The starting design was an 80-residue helical minibinder, modelled against a helix of YlqD, an uncharacterized protein from Bacillus subtilis. All structures and binding changes described here were computed, not measured in the lab.

Target sequence: MQIIHRVAVMQVLTERSKEKLLASFAEKKQMLERECSQLYFQLRKHEKEQQNPNMIEQFKKAIEKRKDDIKIIDFQIAQVHTLPLGSELKEKEVDALLTIEAGDDWHEKTAANTIVIKDGKVIEIRQR

Starting design: SMTAEEFVESLLEALGAADDPRVRRAIRDYLRGRLNPLKLAKRVERELGGRPSVDEILSFLTRGNAASPEEIEERVRAAQ

A model of the two together, with the target as the first chain:
């Protein structure tokens, strides 16, 4: 009988994977900055057209949310710069098929497995 | 690597809030993933009367990054 088992995928922080992680944060930040500019343009347009105050307040809240998200990304970038190389960061979880048979030790068989990736290669499969 | 309790005490000392139970609880909530770093900084700023500022508190959090890989992963995930 097969069951589905969640497996953690850990990424080793190398110079290359650090660059990719920082580039991903920079891309997300740029997207949020563009969204802020678009929302701010719409806010000015609606203020000029004297739209109702509830709509204007919704635009202001949407801009503030993006500005807050940008602050969080800046914090994440700063933290990545303090991480020692060789650190393991959880990248994602994947589903794996696990064969269960009568006589298996349930806790041993279903213990969470971890896949460790370094620069695109699986370097370790760790059983917890 | 720094334990979660060592991180809490270090941050409380840096904030000048060593005996503040509300700030201590907020830092623990942050480590448990219940607060992102910005929400933590805003809550601490409010509890301490506006000083340090949100930006200064965020700087203290960054400088306190001698946490374990598990704690760092939690903070990164919680900030999403």
């Amino acid at each position: 009988m097969q069951i589905i088992h969640r497996v953690a995928v850990m990424q080793v922080l190398t110079e290359r994977s650090k660059e990719k992680l920082l580039a991903s944060f920079a891309e997300k930040k740029q997207m949020l900055e563009r969204e802020c500019s678009q929302l701010y343009f719409q806010l000015r347009k609606h203020e000029k057209e004297q739209q109702n105050p509830n709509m204007i307040e919704q635009f202001k809240k949407a801009i503030e949310k993006r500005k807050d998200d940008i602050k969080i990304i800046d914090f994440q970038i700063a933290q990545v710069h303090t991480l020692p190389l060789g650190s393991e960061l959880k990248e994602k979880e994947v589903d794996a098929l696990l064969t269960i048979e009568a006589g298996d030790d349930w806790h041993e068989k279903t213990a969470a497995n971890t896949i460790v990736i370094k620069d695109g290669k699986v370097i370790e499969i760790r059983q917890r | 690597s720094m334990t979660a309790e060592e991180f809490v005490e270090s941050l409380l000392e840096a904030l000048g809030a060593a005996d503040d139970p509300r700030v201590r609880r907020a830092i623990r909530d942050y480590l448990r993933g219940r607060l992102n770093p910005l929400k933590l900084a805003k809550r601490v700023e409010r509890e301490l009367g506006g000083r340090p500022s949100v930006d200064e508190i965020l700087s203290f959090l960054t400088r306190g990054n001698a946490a374990s890989p598990e704690e760092i992963e939690e903070r990164v995930r919680a900030a999403q």

The binder sat on its third and fourth helices. Its Pro37 and Leu61 rested on target Phe75, Thr62 on target Ala78, and Leu38 across target Asp68, Lys71 and Ile72. Salt bridges joined Lys42 to target Asp68 and Asp55 to target Lys71. Each round altered the best design so far, the incumbent. Residues belong to the binder unless marked as the target's.

## Round 1: Pro37→Tyr, Glu73→Gln

Pro37 lay against target Phe75, while Glu73 in helix 5 had no lasting contact. According to the prediction, the replacements made the binder about as good at holding the target, and the incumbent stayed. In a different pose, Tyr37 covered target Phe75, Ala78 and Gln79 and hydrogen-bonded to the last, a wider reach that brought no evident benefit.

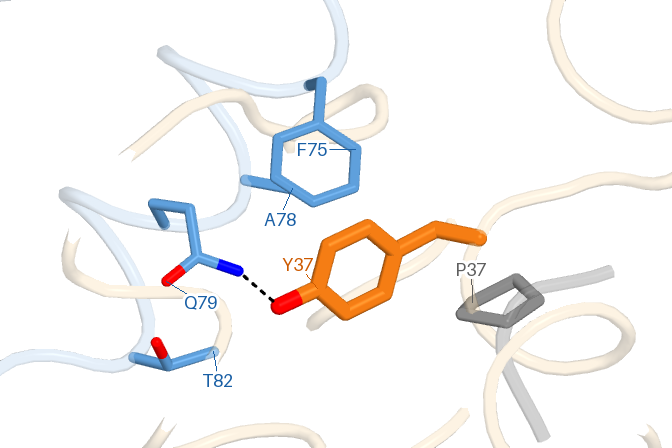
Pro37→Tyr, overlaid on the new pose by target Phe75, Ala78 and Gln79, with the old side chain gray, the new one orange and target residues blue. Only one of the repeated predictions is pictured each time, with dashes for its possible hydrogen bonds; the text goes by what most predictions agree on, which may be fewer bonds.

## Round 2: Arg77→Glu

Arg77, in helix 5, had no regular partner on the target. With glutamate, predicted binding came out weaker than for the incumbent. The variant could not be placed reliably, so contacts do not explain the cost of reversing this charge.

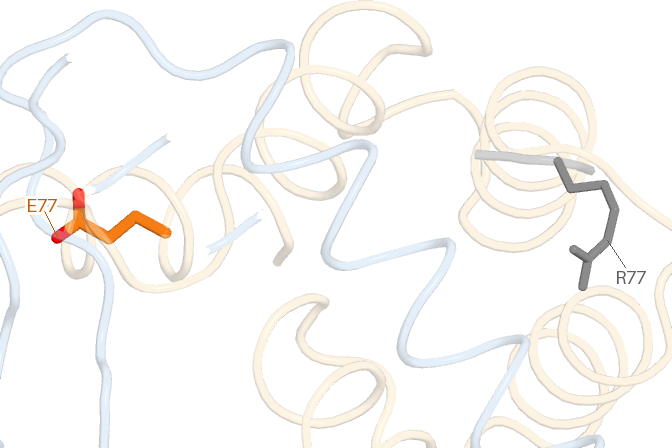
Arg77→Glu, overlaid on the new pose, with no target residue near enough to draw.

## Round 3: Asn65→Leu, Val76→Ile

Loop residue Asn65 grazed target Gln79 and Thr82; Val76 in helix 5 made no persistent contact. Under these replacements, predicted affinity held roughly steady, and neither was kept. Leu65 settled on target Phe75 and Gln79 as the pose shifted. Leu58 and Thr62 gained packing, perhaps offset by Leu38 leaving target Ile72.

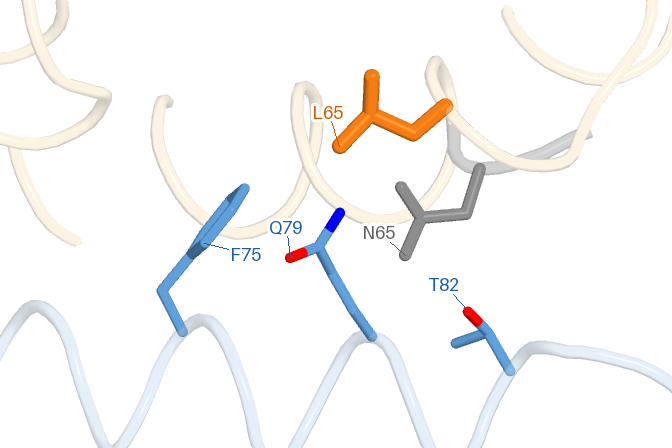
Asn65→Leu beside target Phe75, Gln79 and Thr82.

## Round 4: Asn65→Gly

This replacement removed the side chain that brushed target Gln79 and Thr82. Of incumbent and variant, the better predicted binder was the incumbent. No dependable pose emerged, leaving the cause unclear.

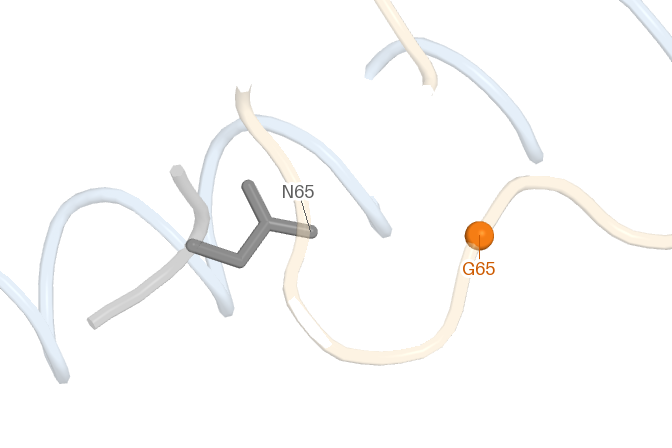
Asn65→Gly, overlaid on the new pose, with no target residue in range.

## Round 5: Leu38→Pro

Leu38 spanned target Asp68, Lys71 and Ile72. The variant's computed affinity seemed lower than the incumbent's, and its placement was uncertain. Proline probably sacrificed leucine's packing and may have distorted helix 3.

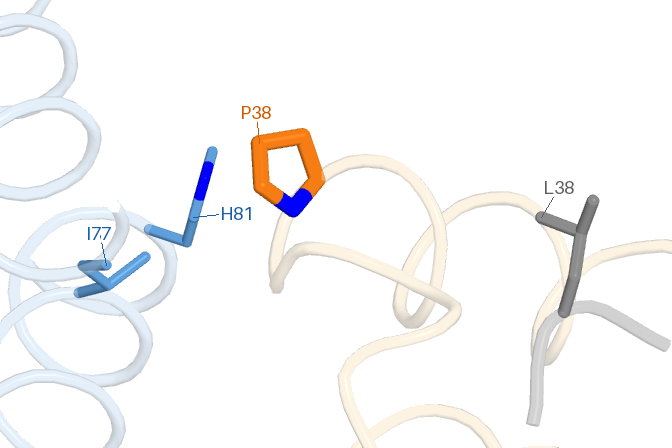
Leu38→Pro, overlaid on the new pose by target Ile77 and His81.

## Round 6: Asn36→Ile

Asn36, just before helix 3, lightly touched target Ile72. According to the prediction, isoleucine made the binder worse at holding the target, with no trustworthy pose. Asparagine often caps the start of a helix, a role isoleucine could not have filled.

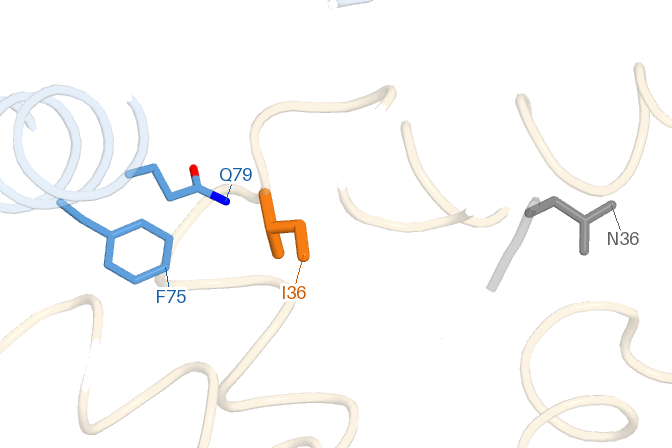
Asn36→Ile, overlaid on the new pose by target Phe75 and Gln79.

## Round 7: Thr62→Ala

Thr62, in helix 4, leaned on target Ala78. With alanine, predicted binding came out stronger, and the variant became the incumbent. Ala62 touched both target Ala78 and Phe75. A smaller, helix-friendly residue without a hydroxyl probably fitted this nonpolar patch better.

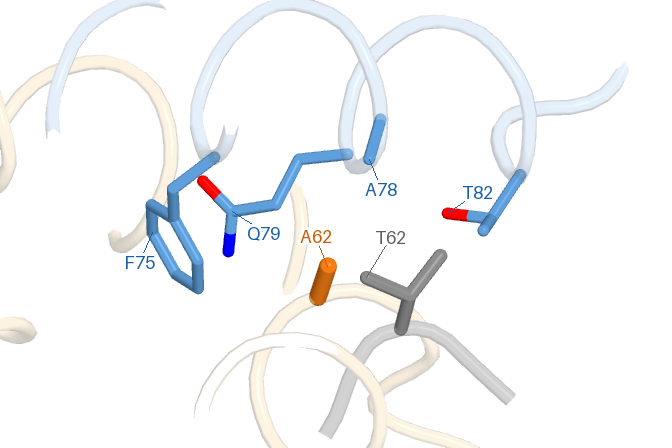
Thr62→Ala beside target Phe75, Ala78, Gln79 and Thr82.

## Round 8: Lys42→Arg, Leu61→Val

Lys42 paired with target Asp68, and Leu61 met target Phe75. Under the replacements, predicted affinity went down sharply, and no reliable pose remained. Valine, shorter and less suited to helices, may have undermined the packing, but neither change was tested alone here.

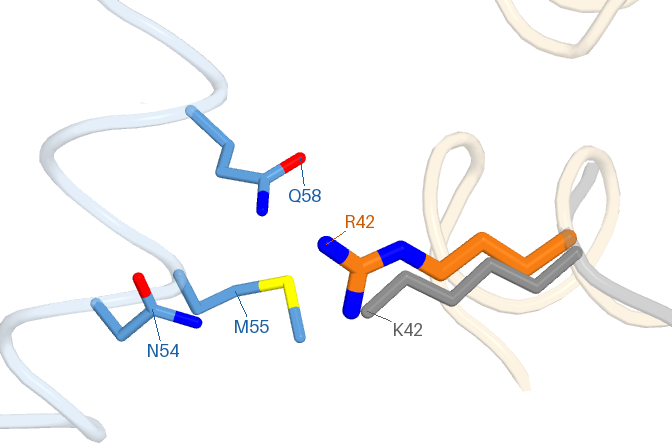
Lys42→Arg, overlaid on the new pose by target Asn54, Met55 and Gln58.

## Round 9: Asn65→Gly, Glu71→Ile

Neither Asn65 nor Glu71, in helix 5, consistently touched the target in this incumbent. Of the two designs, the better predicted binder was the variant, and both replacements were carried forward. The new residues also lacked stable contacts, so the gain is unexplained. Since Gly65 alone had hurt in round 4, its effect may depend on Ala62 or Ile71.

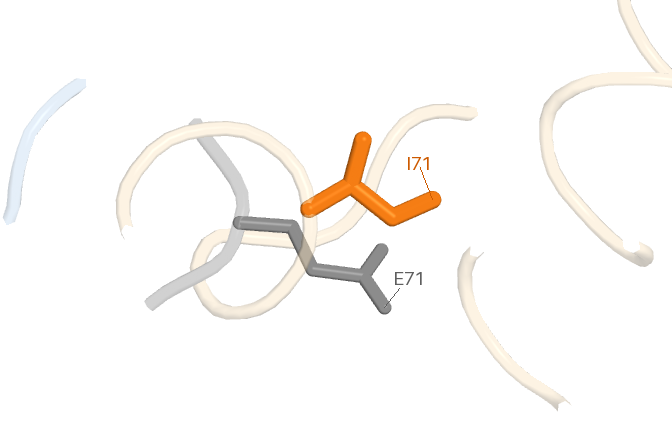
Glu71→Ile, overlaid on the new pose, with no target residue nearby.

## Round 10: Lys42→Arg, Arg75→Leu

Lys42 bridged to target Asp68, while Arg75 in helix 5 only skimmed target Phe75 and Gln79. The variant's computed affinity appeared far higher, making it the incumbent. Arg42 kept the salt bridge, and Leu75 nestled among target Phe25, Gln76, Gln79 and Val80.

The pose shifted: Tyr30 hydrogen-bonded to target Gln79, Leu58 reached target Phe75, and Ile72 met target Leu89. Leucine plausibly anchored helix 5 in a partly hydrophobic site, though this round could not separate the replacements.

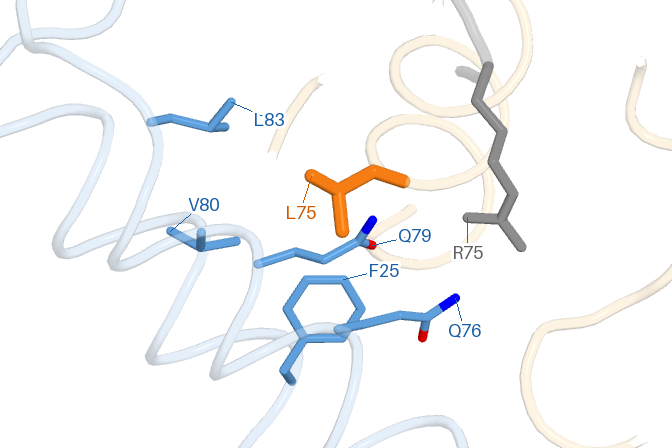
Arg75→Leu, overlaid on the new pose by target Phe25, Gln76, Gln79 and Val80.

## Round 11: Leu75→Arg

Leu75 filled the site by target Phe25 and Val80. According to the prediction, restoring arginine made the binder far worse at holding the target. Arg75 merely grazed target Phe75 and Gln79, and the pose moved, costing the Tyr30 hydrogen bond and Leu58 packing. With Arg42 still present, this reversal pointed to Leu75 as the main source of the previous gain.

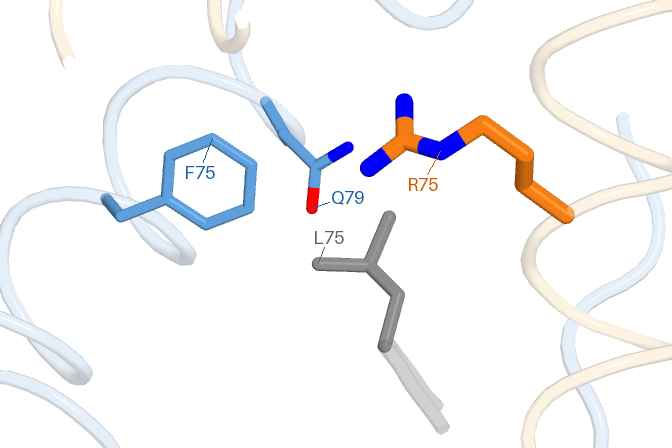
Leu75→Arg, overlaid on the new pose by target Phe75 and Gln79.

## Round 12: Leu75→Tyr

The same leucine, against target Phe25 and Val80, gave way to an aromatic ring. With tyrosine, predicted binding came out much weaker than for the incumbent. In a shifted pose, Tyr75 lay against target Gln11 and Ser17, hydrogen-bonding to target Gln11 and the backbone of target Val12. It was probably too bulky or polar for leucine's site.

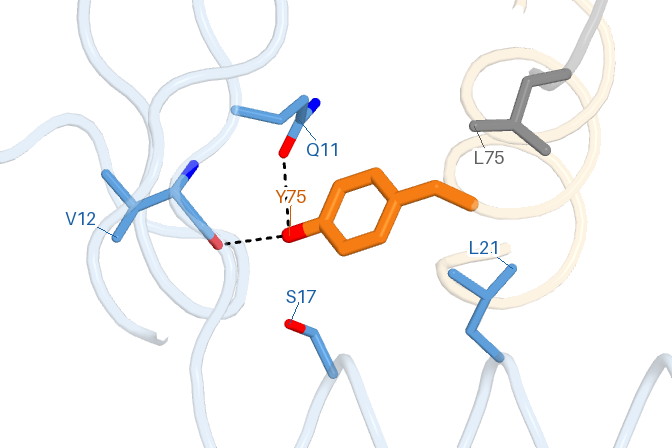
Leu75→Tyr, overlaid on the new pose by target Gln11, Val12 and Ser17.

## Round 13: Tyr30→Phe, Lys39→Arg

Tyr30, in helix 2, touched target Phe75 and hydrogen-bonded to target Gln79; Lys39 in helix 3 had no steady partner. Under the replacements, predicted affinity went down. Neither new residue held a contact. Losing the tyrosine hydroxyl is the likelier cause, although Arg39 cannot be excluded.

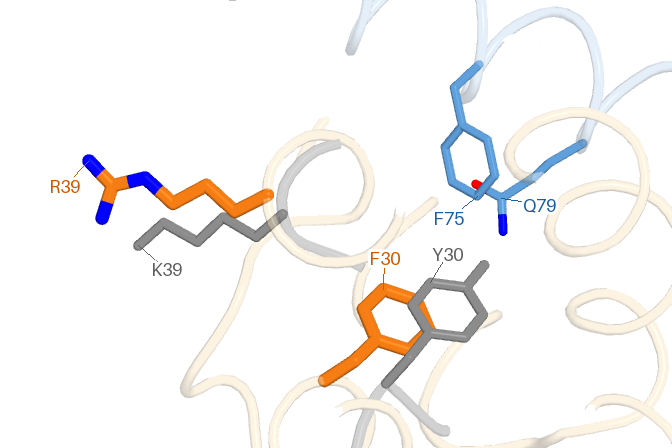
Tyr30→Phe and Lys39→Arg with target Phe75 and Gln79.

## Round 14: Arg42→Asp, Glu74→His

Arg42 paired with target Asp68, and Glu74 in helix 5 brushed target Gln76. Of the two designs, the incumbent was the better predicted binder. His74 remained marginal and Asp42 lost the salt bridge, while the bridges from Asp55 to target Lys71 and Glu73 to target Lys90 also went. Repulsion between Asp42 and target Asp68 may have contributed.

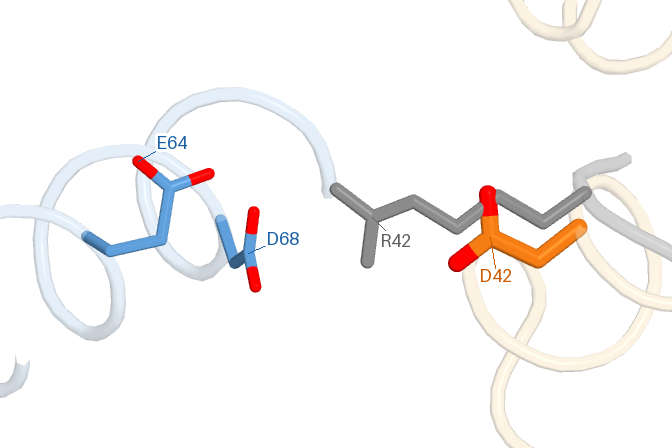
Arg42→Asp beside target Glu64 and Asp68.

## Round 15: Arg42→Tyr, Ala66→Tyr

Arg42 bridged to target Asp68, and loop residue Ala66 skimmed target Thr82 and Leu83. The variant's computed affinity seemed about the same, so the incumbent stayed. Tyr42 hydrogen-bonded to target Asp68, while Tyr66 found no lasting partner. A neutral donor could apparently stand in for the positive charge.

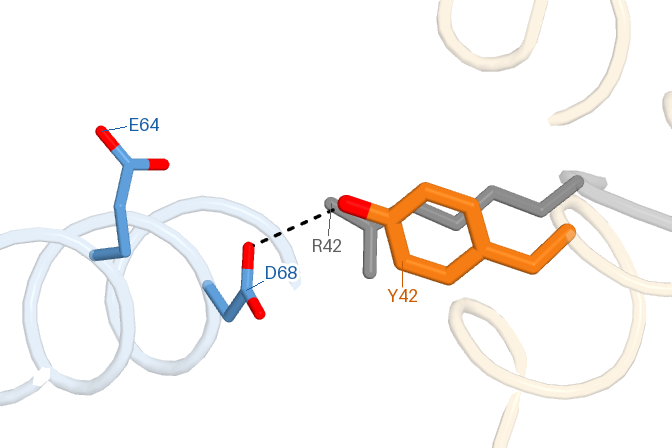
Arg42→Tyr beside target Glu64 and Asp68.

## Round 16: Arg28→Tyr, Leu75→Arg

Arg28, in helix 2, made no regular contact, whereas Leu75 occupied the site by target Phe25. According to the prediction, the pair made the binder worse at holding the target. Neither new residue engaged it, and the shifted pose lost contacts from Tyr30, Leu58 and Ile72. As in round 11, removing leucine was the probable cause.

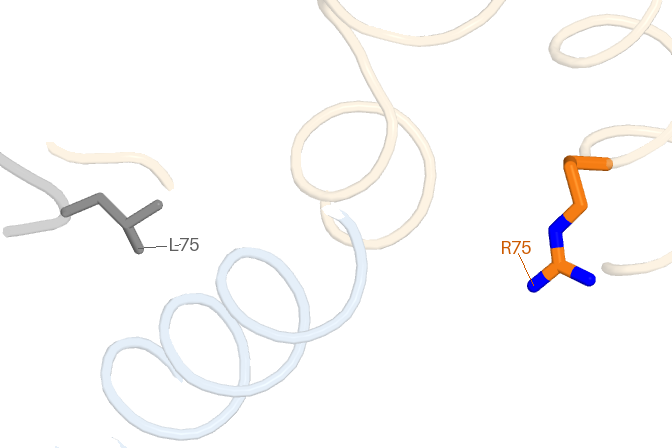
Leu75→Arg, overlaid on the new pose, with no target residue within reach.

## Round 17: Leu38→Tyr, Arg63→Gln

Leu38 lay across target Asp68, Lys71 and Ile72; Arg63 in helix 4 just reached target Thr82. With these replacements, predicted binding came out weaker. Tyr38 kept the packing and hydrogen-bonded to target Asp68, but Arg42 lost its bridge there, and Gln63 had no stable contact. Tyrosine may have displaced a more useful partner.

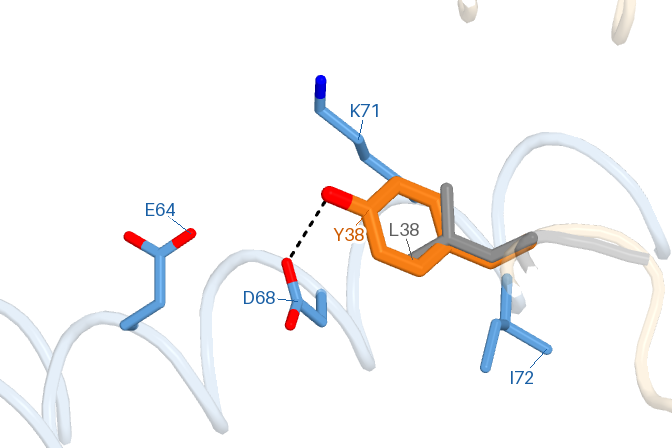
Leu38→Tyr beside target Glu64, Asp68, Lys71 and Ile72.

## Round 18: Gly65→Leu, Ala66→Ser

In the incumbent, the Gly65 backbone hydrogen-bonded to target Gln79, and Ala66 grazed target Thr82 and Leu83. Under the replacements, predicted affinity went down. Leu65 only brushed the target, Ser66 held no contact, and target Gln79 lost its bonds to both the loop and Tyr30. Leu65 had been tolerated in round 3, so the newer pose may have left the loop less room.

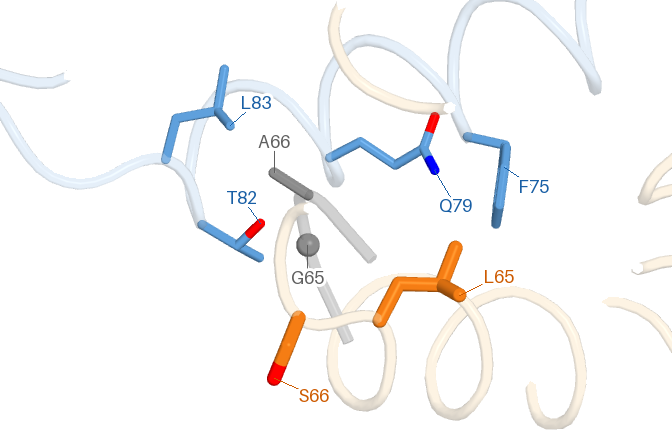
Gly65→Leu and Ala66→Ser beside target Phe75, Gln79, Thr82 and Leu83.

## The design and its target

The best design came from round 10 and carried Lys42→Arg, Thr62→Ala, Asn65→Gly, Glu71→Ile and Arg75→Leu. It was predicted to bind far better than the start, with a confidently modelled interface.

Final design: SMTAEEFVESLLEALGAADDPRVRRAIRDYLRGRLNPLKLARRVERELGGRPSVDEILSFLARGGAASPEIIEELVRAAQ

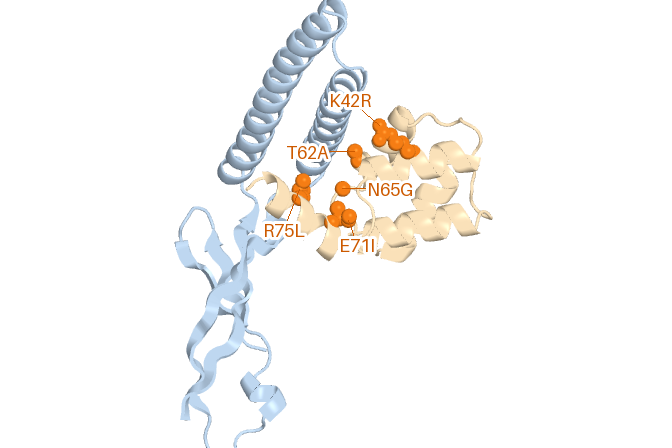
The final complex, with the target pale blue, the binder pale orange and side chains differing from the start as orange spheres.

The predictions favored a binder covering two neighboring surfaces. Around target Phe75, they favored nonpolar packing from Pro37, Leu58, Leu61 and a small Ala62, with Leu38 against target Ile72. By target Phe25 and Val80, they strongly favored leucine at binder position 75 over arginine or tyrosine. The rest of helix 5 extended that surface, with Ala78 and Ala79 on target Phe25, and Ile72 and Val76 on target Leu89.

At the polar edges, the favored designs offered target Gln79 the Tyr30 hydroxyl and the Gly65 backbone. They gave target Asp68 a cation or hydrogen-bond donor at position 42, and paired Asp55 and Glu73 with target Lys71 and Lys90, respectively.

In the starting design, the predictions disfavored Ile36, Pro38, Glu77 and Gly65 on its own. Phe30, Tyr38, Asp42, Val61 and, in the final pose, Leu65 also looked worth avoiding, though less certainly, since each was tested alongside another replacement.